Side-chain swaps in a nanobody against a DUF4160 protein

The target is a DUF4160 domain-containing protein from Eubacteriales.

Target sequence: MPQIFKFGGYIIFFWSNENKPTEPIHIHIAKHDPRANSTKVWITKKGKTLVCNNNSQIPSKDLRKLLVFIEANSKEIMEKWYEYFGEITYYC

Starting nanobody, numbered sequentially rather than by an antibody scheme: QLQLVESGGGLVQAGGSLRLSCTASGSTGNMGWFRQGPGKEREFVAYIIIDIDLIYYADSVKGRFTISRDNAKNTLYLQMNSLKSEDTAVYYCAAVSESNPDLLVWGKGTRVTVSS

The two are predicted to dock like this:
């Protein structure tokens, strides 16, 4: 669990592992406890978000604010991802 | 084995309208429309987050395009109004697979050409 941002009582993070990621860049969102099945959001090359799932069941109002925050910080997230994995791919 | 088949593309004059359809072979998660213009990278157009009924659009299409879904037909629509030459692209349907929820599945695309 290499990177944590905190916003609005939520934890925003991505899992690090020793294997290279086979999936495009993404982050998870959890209220209190980071879990493998936490809400997942893909990040686009232009720094926008695509919600894969909302398994943490984040209320619509909070999720909208979190997506705005993630998009505003997408460059830093991309830099951290590259720092850990040495590569970035995107769906779009 | 989720398959997505787009239809409804074609040649249209600027200011005109088209409606794109995407039929899924089975149940899907979140869905959206994407496009790739000549010499450009694929870009997001519109997306639906099904479980909270959240829809969002790229700024370039807000107010002109409308995404909607017919669950009974497993079909996603994109109503495109007030078309501009810069909307010329191959339009792709995409959906999150329920059988592999970490996977975004793509259709083959449908071509839209907007002439001035």
């Amino acid at each position: 669990m290499p990177q944590i941002f905190k916003f609005g009582g939520y934890i925003i993070f991505f899992w690090s592992n020793e294997n290279k990621p086979t999936e495009p860049i993404h982050i998870h969102i959890a209220k209190h406890d980071p879990r493998a099945n936490s809400t997942k959001v893909w990040i686009t090359k232009k720094g926008k978000t695509l919600v894969c799932n909302n398994n943490s069941q984040i209320p619509s109002k909070d999720l909208r604010k979190l997506l705005v925050f993630i998009e505003a910080n997408s460059k830093e997230i991309m830099e951290k991802w590259y720092e850990y994995f040495g590569e970035i791919t995107y769906y779009c | 084995q989720l398959q997505l088949v787009e239809s409804g593309g074609g040649l249209v004059q600027a200011g005109g309208s088209l409606r794109l359809s995407c039929t899924a072979s089975g149940s899907t998660g979140n869905m959206g429309w994407f496009r790739q213009g000549p010499g450009k990278e694929r870009e997001f157009v519109a997306y639906i987050i099904i479980d909270i009924d959240l829809i969002y659009y790229a700024d370039s299409v807000k107010g002109r395009f409308t995404i909607s879904r017919d669950n009974a037909k497993n079909t996603l629509y994109l109503q495109m109004n007030s078309l501009k030459s810069e909307d010329t692209a191959v339009y792709y349907c995409a959906a999150v697979s329920e059988s592999n929820p970490d996977l975004l599945v793509w259709g083959k695309g449908t071509r839209v050409t907007v002439s001035s």

All structures and outcomes here are computed predictions, untested by experiment.

Problem. Binder V96 rests against target W42 and C52. Would the V96F variant be predicted to bind more weakly or more strongly than its parent, the starting design?

Solution. More weakly, most likely. No reliable bound structure emerges, so the reason is an inference: a site that fits valine may lack room for a ring.

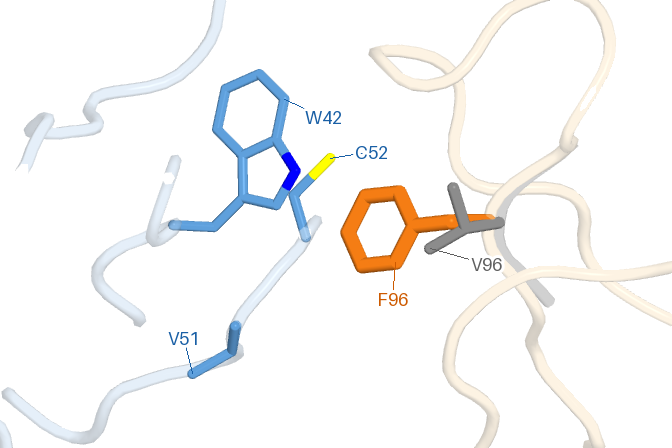
V96F beside target W42, V51 and C52, with the old side chain gray, the new one orange and target residues blue. Each close-up shows one of several predicted models, with close polar atoms joined by dashes; only those that persist from model to model count as bonds in the text.

Problem. Binder L104 touches target W42 and Y91, and its backbone hydrogen-bonds to the latter. Is L104Y a predicted help, a hindrance, or neither for binding?

Solution. A large hindrance. The nanobody can no longer be placed with confidence, perhaps because tyrosine's hydroxyl is hard to accommodate against these aromatic residues.

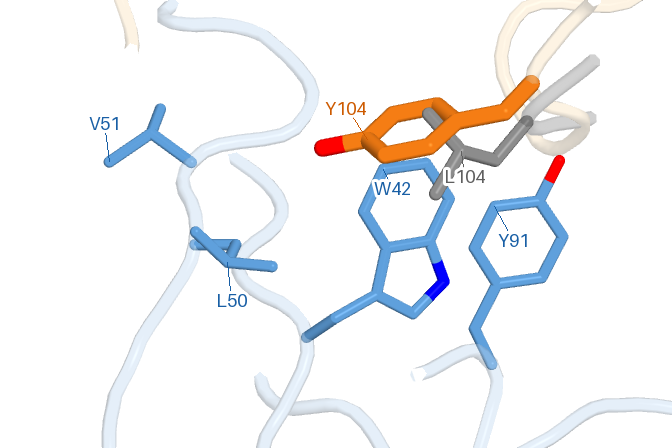
L104Y with target W42, L50, V51 and Y91.

Problem. L104F replaces the same leucine beside target W42 and Y91. Determine whether this variant retains, exceeds, or falls short of the parent's predicted binding.

Solution. It retains it, and the parent stays. Phenylalanine touches both residues, although the backbone hydrogen bond goes, as does binder Y56's packing against target T49. A ring appears tolerable, pointing to the hydroxyl as tyrosine's difficulty.

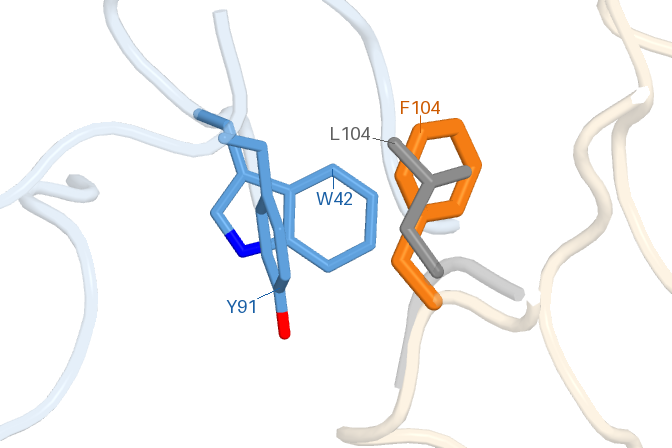
L104F with target W42 and Y91.

Problem. L104V shortens the side chain that meets target W42 and Y91. Should we expect weaker or stronger binding?

Solution. Much weaker, in the prediction, with no dependable placement. Valine probably cannot span a gap that leucine and phenylalanine both fill.

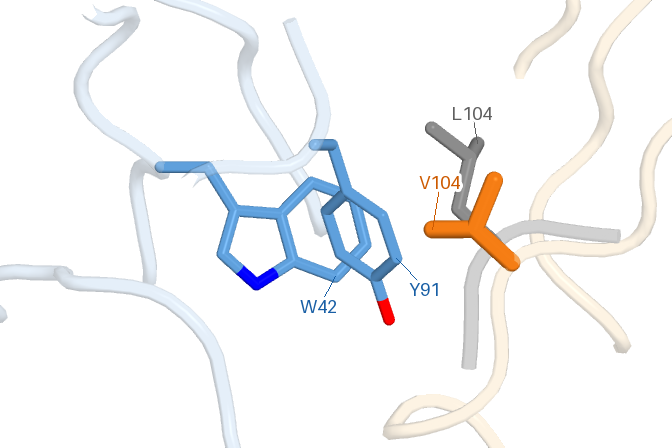
L104V laid onto the parent's pose, with target W42 and Y91.

Problem. V96L adds a carbon to the valine touching target W42 and C52. What is your verdict on modelled binding: help, hindrance, or neither?

Solution. A large hindrance, leaving the bound arrangement uncertain. Both larger residues lose, suggesting that valine's compact shape matters. The contacts do not explain why leucine fares worse than phenylalanine.

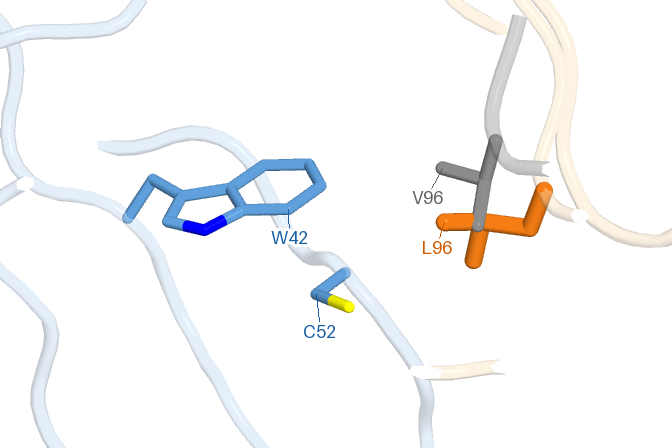
V96L with target W42 and C52.

Problem. Binder Y47 lies against target L50 and V51 and hydrogen-bonds to the V51 backbone. Does Y47M retain, exceed, or fall short of the parent's computed binding?

Solution. It falls short, and no convincing complex forms. Methionine is hydrophobic but has neither the flat ring nor the hydroxyl, and either loss could matter.

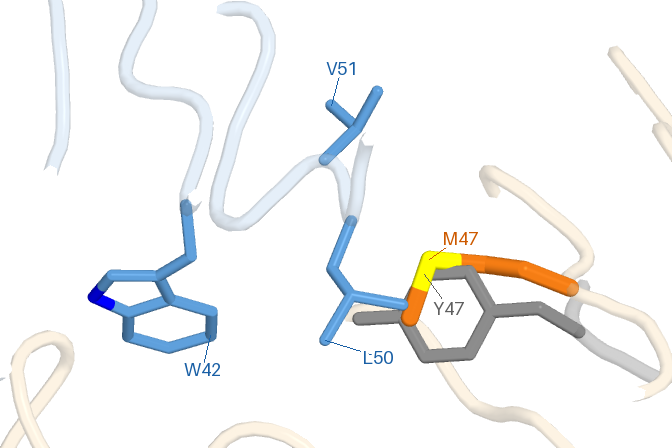
Y47M with target W42, L50 and V51.

Problem. Binder P101 only grazes target C52. Would P101W be predicted to weaken binding or strengthen it?

Solution. Probably neither, so proline stays. Tryptophan merely brushes target K40, while binder Y56 stops packing against target T49. The large ring seems to find little surface to cover.

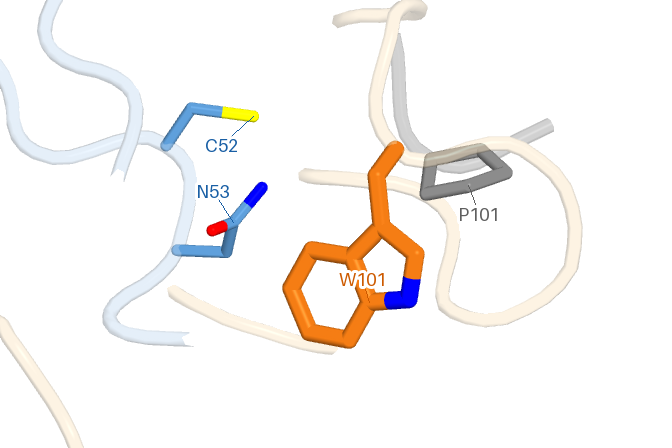
P101W with target C52 and N53.

Problem. Binder I55 makes no consistent contact with the target. Is I55S expected to help binding, hinder it, or do neither?

Solution. It helps in the prediction, and this variant becomes the parent. Serine itself only skims target R64, but binder F44 now meets target K48, binder Y56 meets target L67, and the binder D102 backbone hydrogen-bonds to target Y91. The benefit may be indirect, through a change in how the nanobody sits.

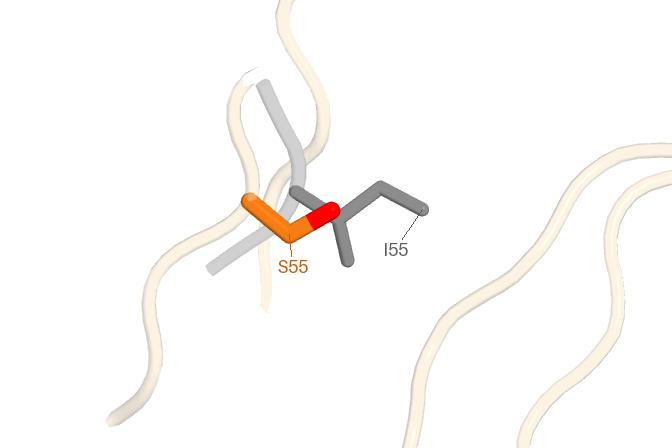
I55S, with no target residue near enough to draw.

Problem. Y47V replaces the tyrosine that covers target L50 and V51 and bonds to the V51 backbone. Determine whether predicted binding matches, exceeds, or falls short of the new parent's.

Solution. It falls far short, without a trustworthy bound structure. Valine cannot make the side-chain hydrogen bond and presumably covers much less surface.

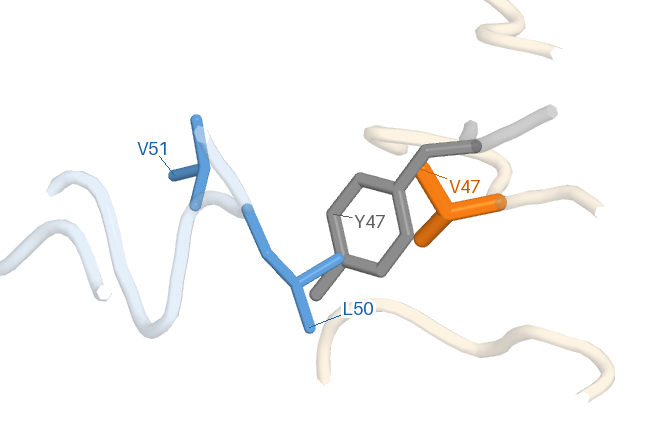
Y47V with target L50 and V51.

Problem. In this parent, binder I52 touches S60 in a target helix. Would I52Y bind more weakly or more strongly in the model?

Solution. Roughly equally, so the swap is not kept. Tyrosine hydrogen-bonds to target N54 and the I58 backbone, and lies against target P59, S60 and L63. These extra contacts may only repay the cost of stripping water from polar groups.

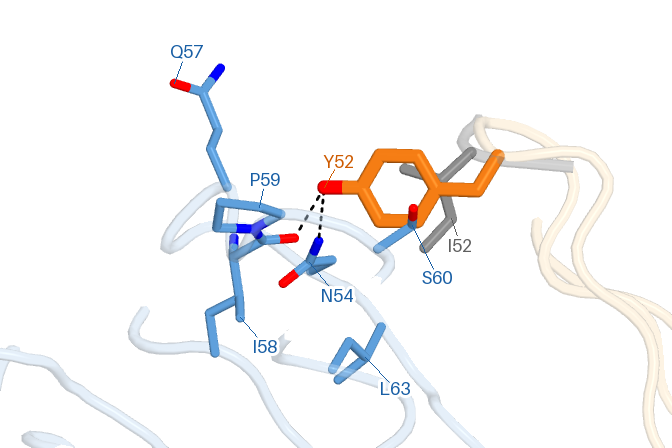
I52Y with target N54, I58, P59, S60 and L63.

Problem. Binder I49 sits against V51 in a target strand. Would you call I49V a help, a hindrance, or neither for predicted binding?

Solution. A help, and it joins I55S in the parent. Valine keeps the contact with target V51, and binder L54 now reaches target L63. Removing one carbon may let the neighboring surfaces settle closer.

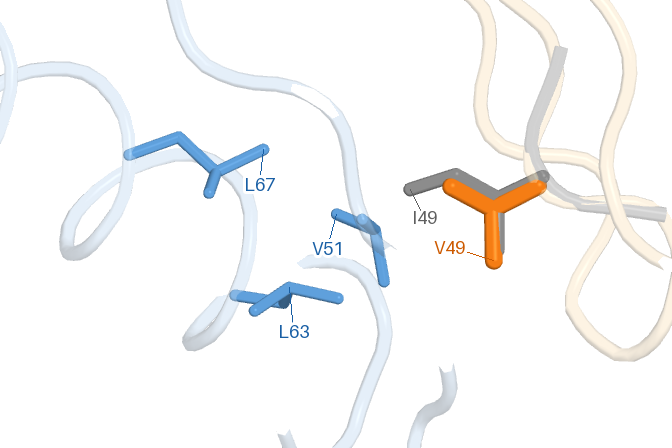
I49V with target V51, L63 and L67.

Problem. Y47L puts leucine where tyrosine meets target L50 and V51 and bonds to the backbone. Does modelled binding hold level with the parent's, exceed it, or fall short?

Solution. It falls far short, and the placement is unreliable. Three nonpolar replacements have now lost, suggesting that this strand needs tyrosine's ring, its hydroxyl, or both.

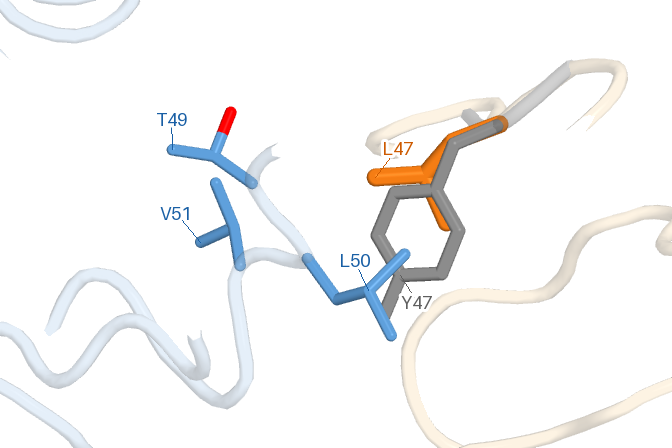
Y47L laid onto the parent's pose, with target T49, L50 and V51.

Problem. Binder D102 forms a salt bridge with target K40, bonds through its backbone to target Y91, and sits near the like-charged target E23. Is D102L predicted to bind more weakly or more strongly?

Solution. Probably neither, and the parent is unchanged. Leucine makes only glancing contact with target W42 and Y91. Relief from charge repulsion may offset the lost bonds.

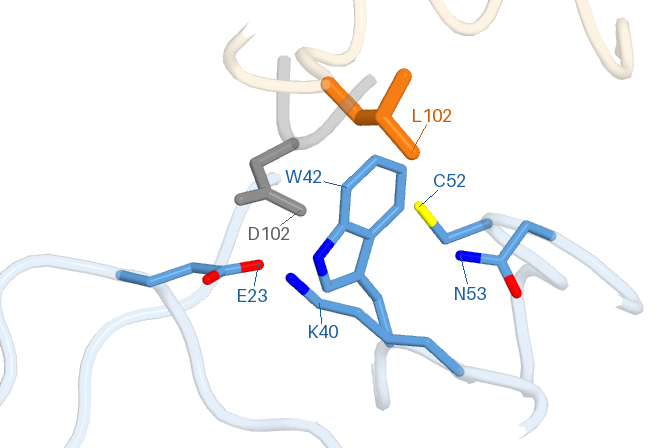
D102L with target E23, K40, W42, C52 and N53.

Problem. Binder L54 leans on L63 and R64 of the target helix. Is L54Y a help, a hindrance, or neither for computed binding?

Solution. Neither, really, so leucine remains. Tyrosine covers target R64 and L67, and binder D59 gains a salt bridge with target K48. One patch of helix seems to be traded for a comparable one.

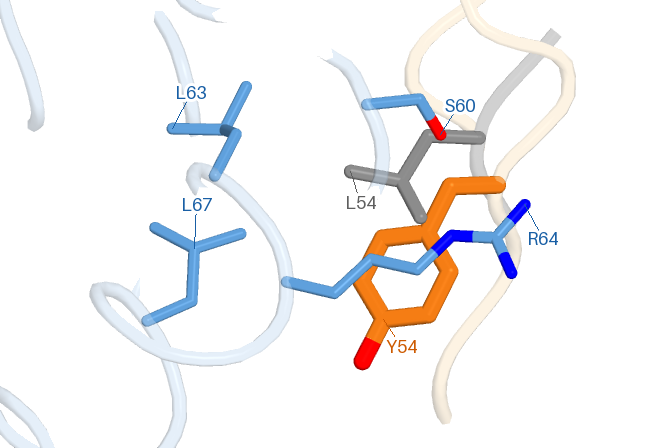
L54Y with target S60, L63, R64 and L67.

Problem. Binder V49 contacts target V51. Would you expect V49E to weaken or strengthen binding?

Solution. It is predicted to weaken it greatly, and no credible complex results. Glutamate probably pushes an unpaired charge into a nonpolar spot that accepts valine or isoleucine.

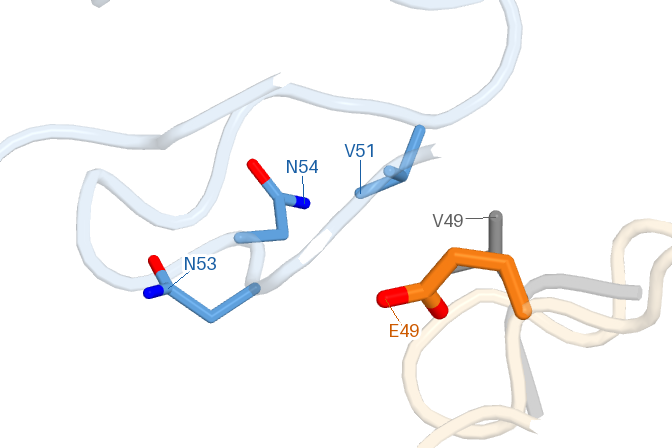
V49E with target V51, N53 and N54.

Problem. Binder Y56 hydrogen-bonds to the target backbone at T49 and V51 and touches target T49 and L67. What is your verdict on Y56R for predicted binding?

Solution. A large hindrance. Arginine keeps the L67 contact and forms a salt bridge with target E71, while binder D51 bonds to target N54. Tyrosine's contacts with the strand vanish, however, and the new pairings apparently cannot replace them.

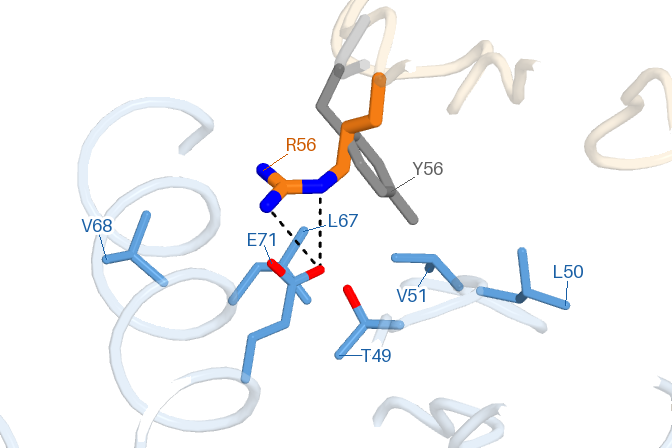
Y56R with target T49, V51, L67 and E71.

Problem. L54S puts a small polar residue where leucine meets target L63 and R64. Determine whether it retains, exceeds, or falls short of the parent's modelled binding.

Solution. It falls short. Serine and the binder I52 backbone both hydrogen-bond to target R64, and binder D51 and D59 pair with target N54 and K48, respectively. Yet leucine's packing is gone, and binder Y56 loses its hold on target T49 and V51. Bulk here, from leucine or tyrosine, may help seat Y56.

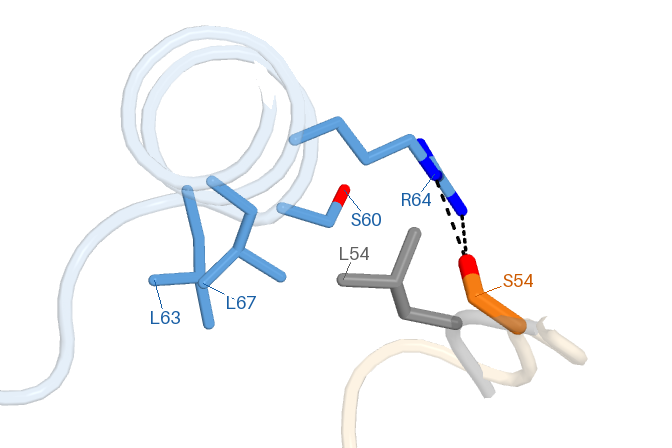
L54S with target S60, L63, R64 and L67.

Problem. D102E lengthens the acidic residue that pairs with target K40, lies near target E23 and bonds through its backbone to target Y91. Would predicted binding be weaker or stronger?

Solution. Stronger, most likely, and the swap is kept. Glutamate preserves the salt bridge, rests against target W42 and C52, and hydrogen-bonds to target N53. The backbone bond is lost, but so is the close approach to E23. The extra reach probably places the charge better while adding packing.

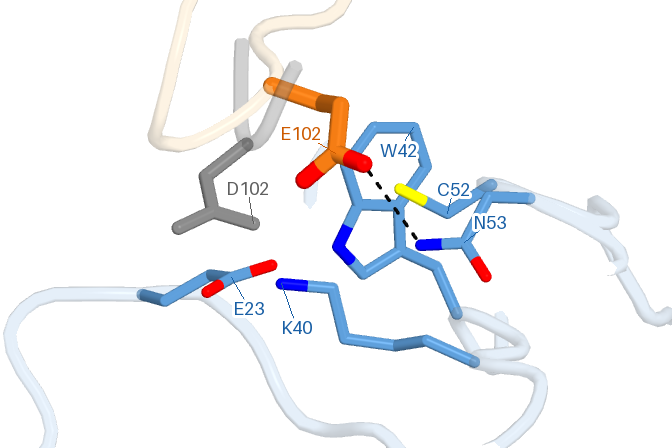
D102E with target E23, K40, W42, C52 and N53.

The best design in the series is I49V/I55S/D102E, which ranks far above the start and has a confidently predicted interface.

Final sequence: QLQLVESGGGLVQAGGSLRLSCTASGSTGNMGWFRQGPGKEREFVAYIVIDIDLSYYADSVKGRFTISRDNAKNTLYLQMNSLKSEDTAVYYCAAVSESNPELLVWGKGTRVTVSS

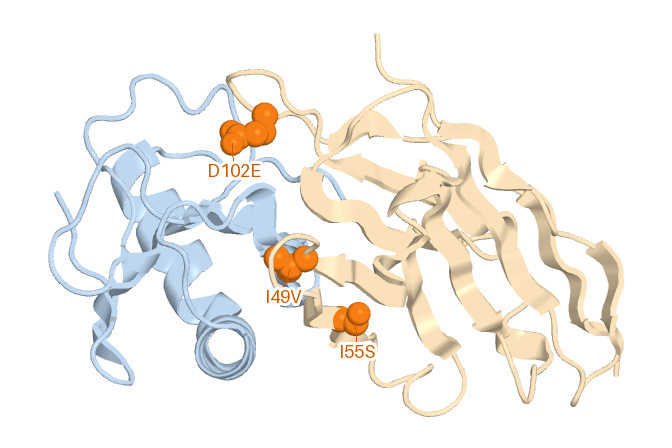
The final complex, with the target pale blue, the binder pale orange and side chains that differ from the start as orange spheres.

The predictions favor a binder that grips the target strand from T49 to V51 with two tyrosines, Y47 and Y56, each combining packing with hydrogen bonding to the target backbone. Nearby, binder F34 and F44 cover target L50, and a small nonpolar residue at binder position 49 meets target V51. Around target W42, the preferred binder residues are valine at 96, glutamate at 102, and leucine or phenylalanine at 104. Leucine or tyrosine at binder position 54 suits the target helix, and serine outranks isoleucine at 55. Binder E41 and E43 pair with target K45 and K46, though no trial tests them.

On the binder, the predictions disfavor enlarging V96, putting valine or tyrosine at 104, placing an acid at 49, shrinking L54 to serine, and giving up either strand-binding tyrosine, even for a new salt bridge.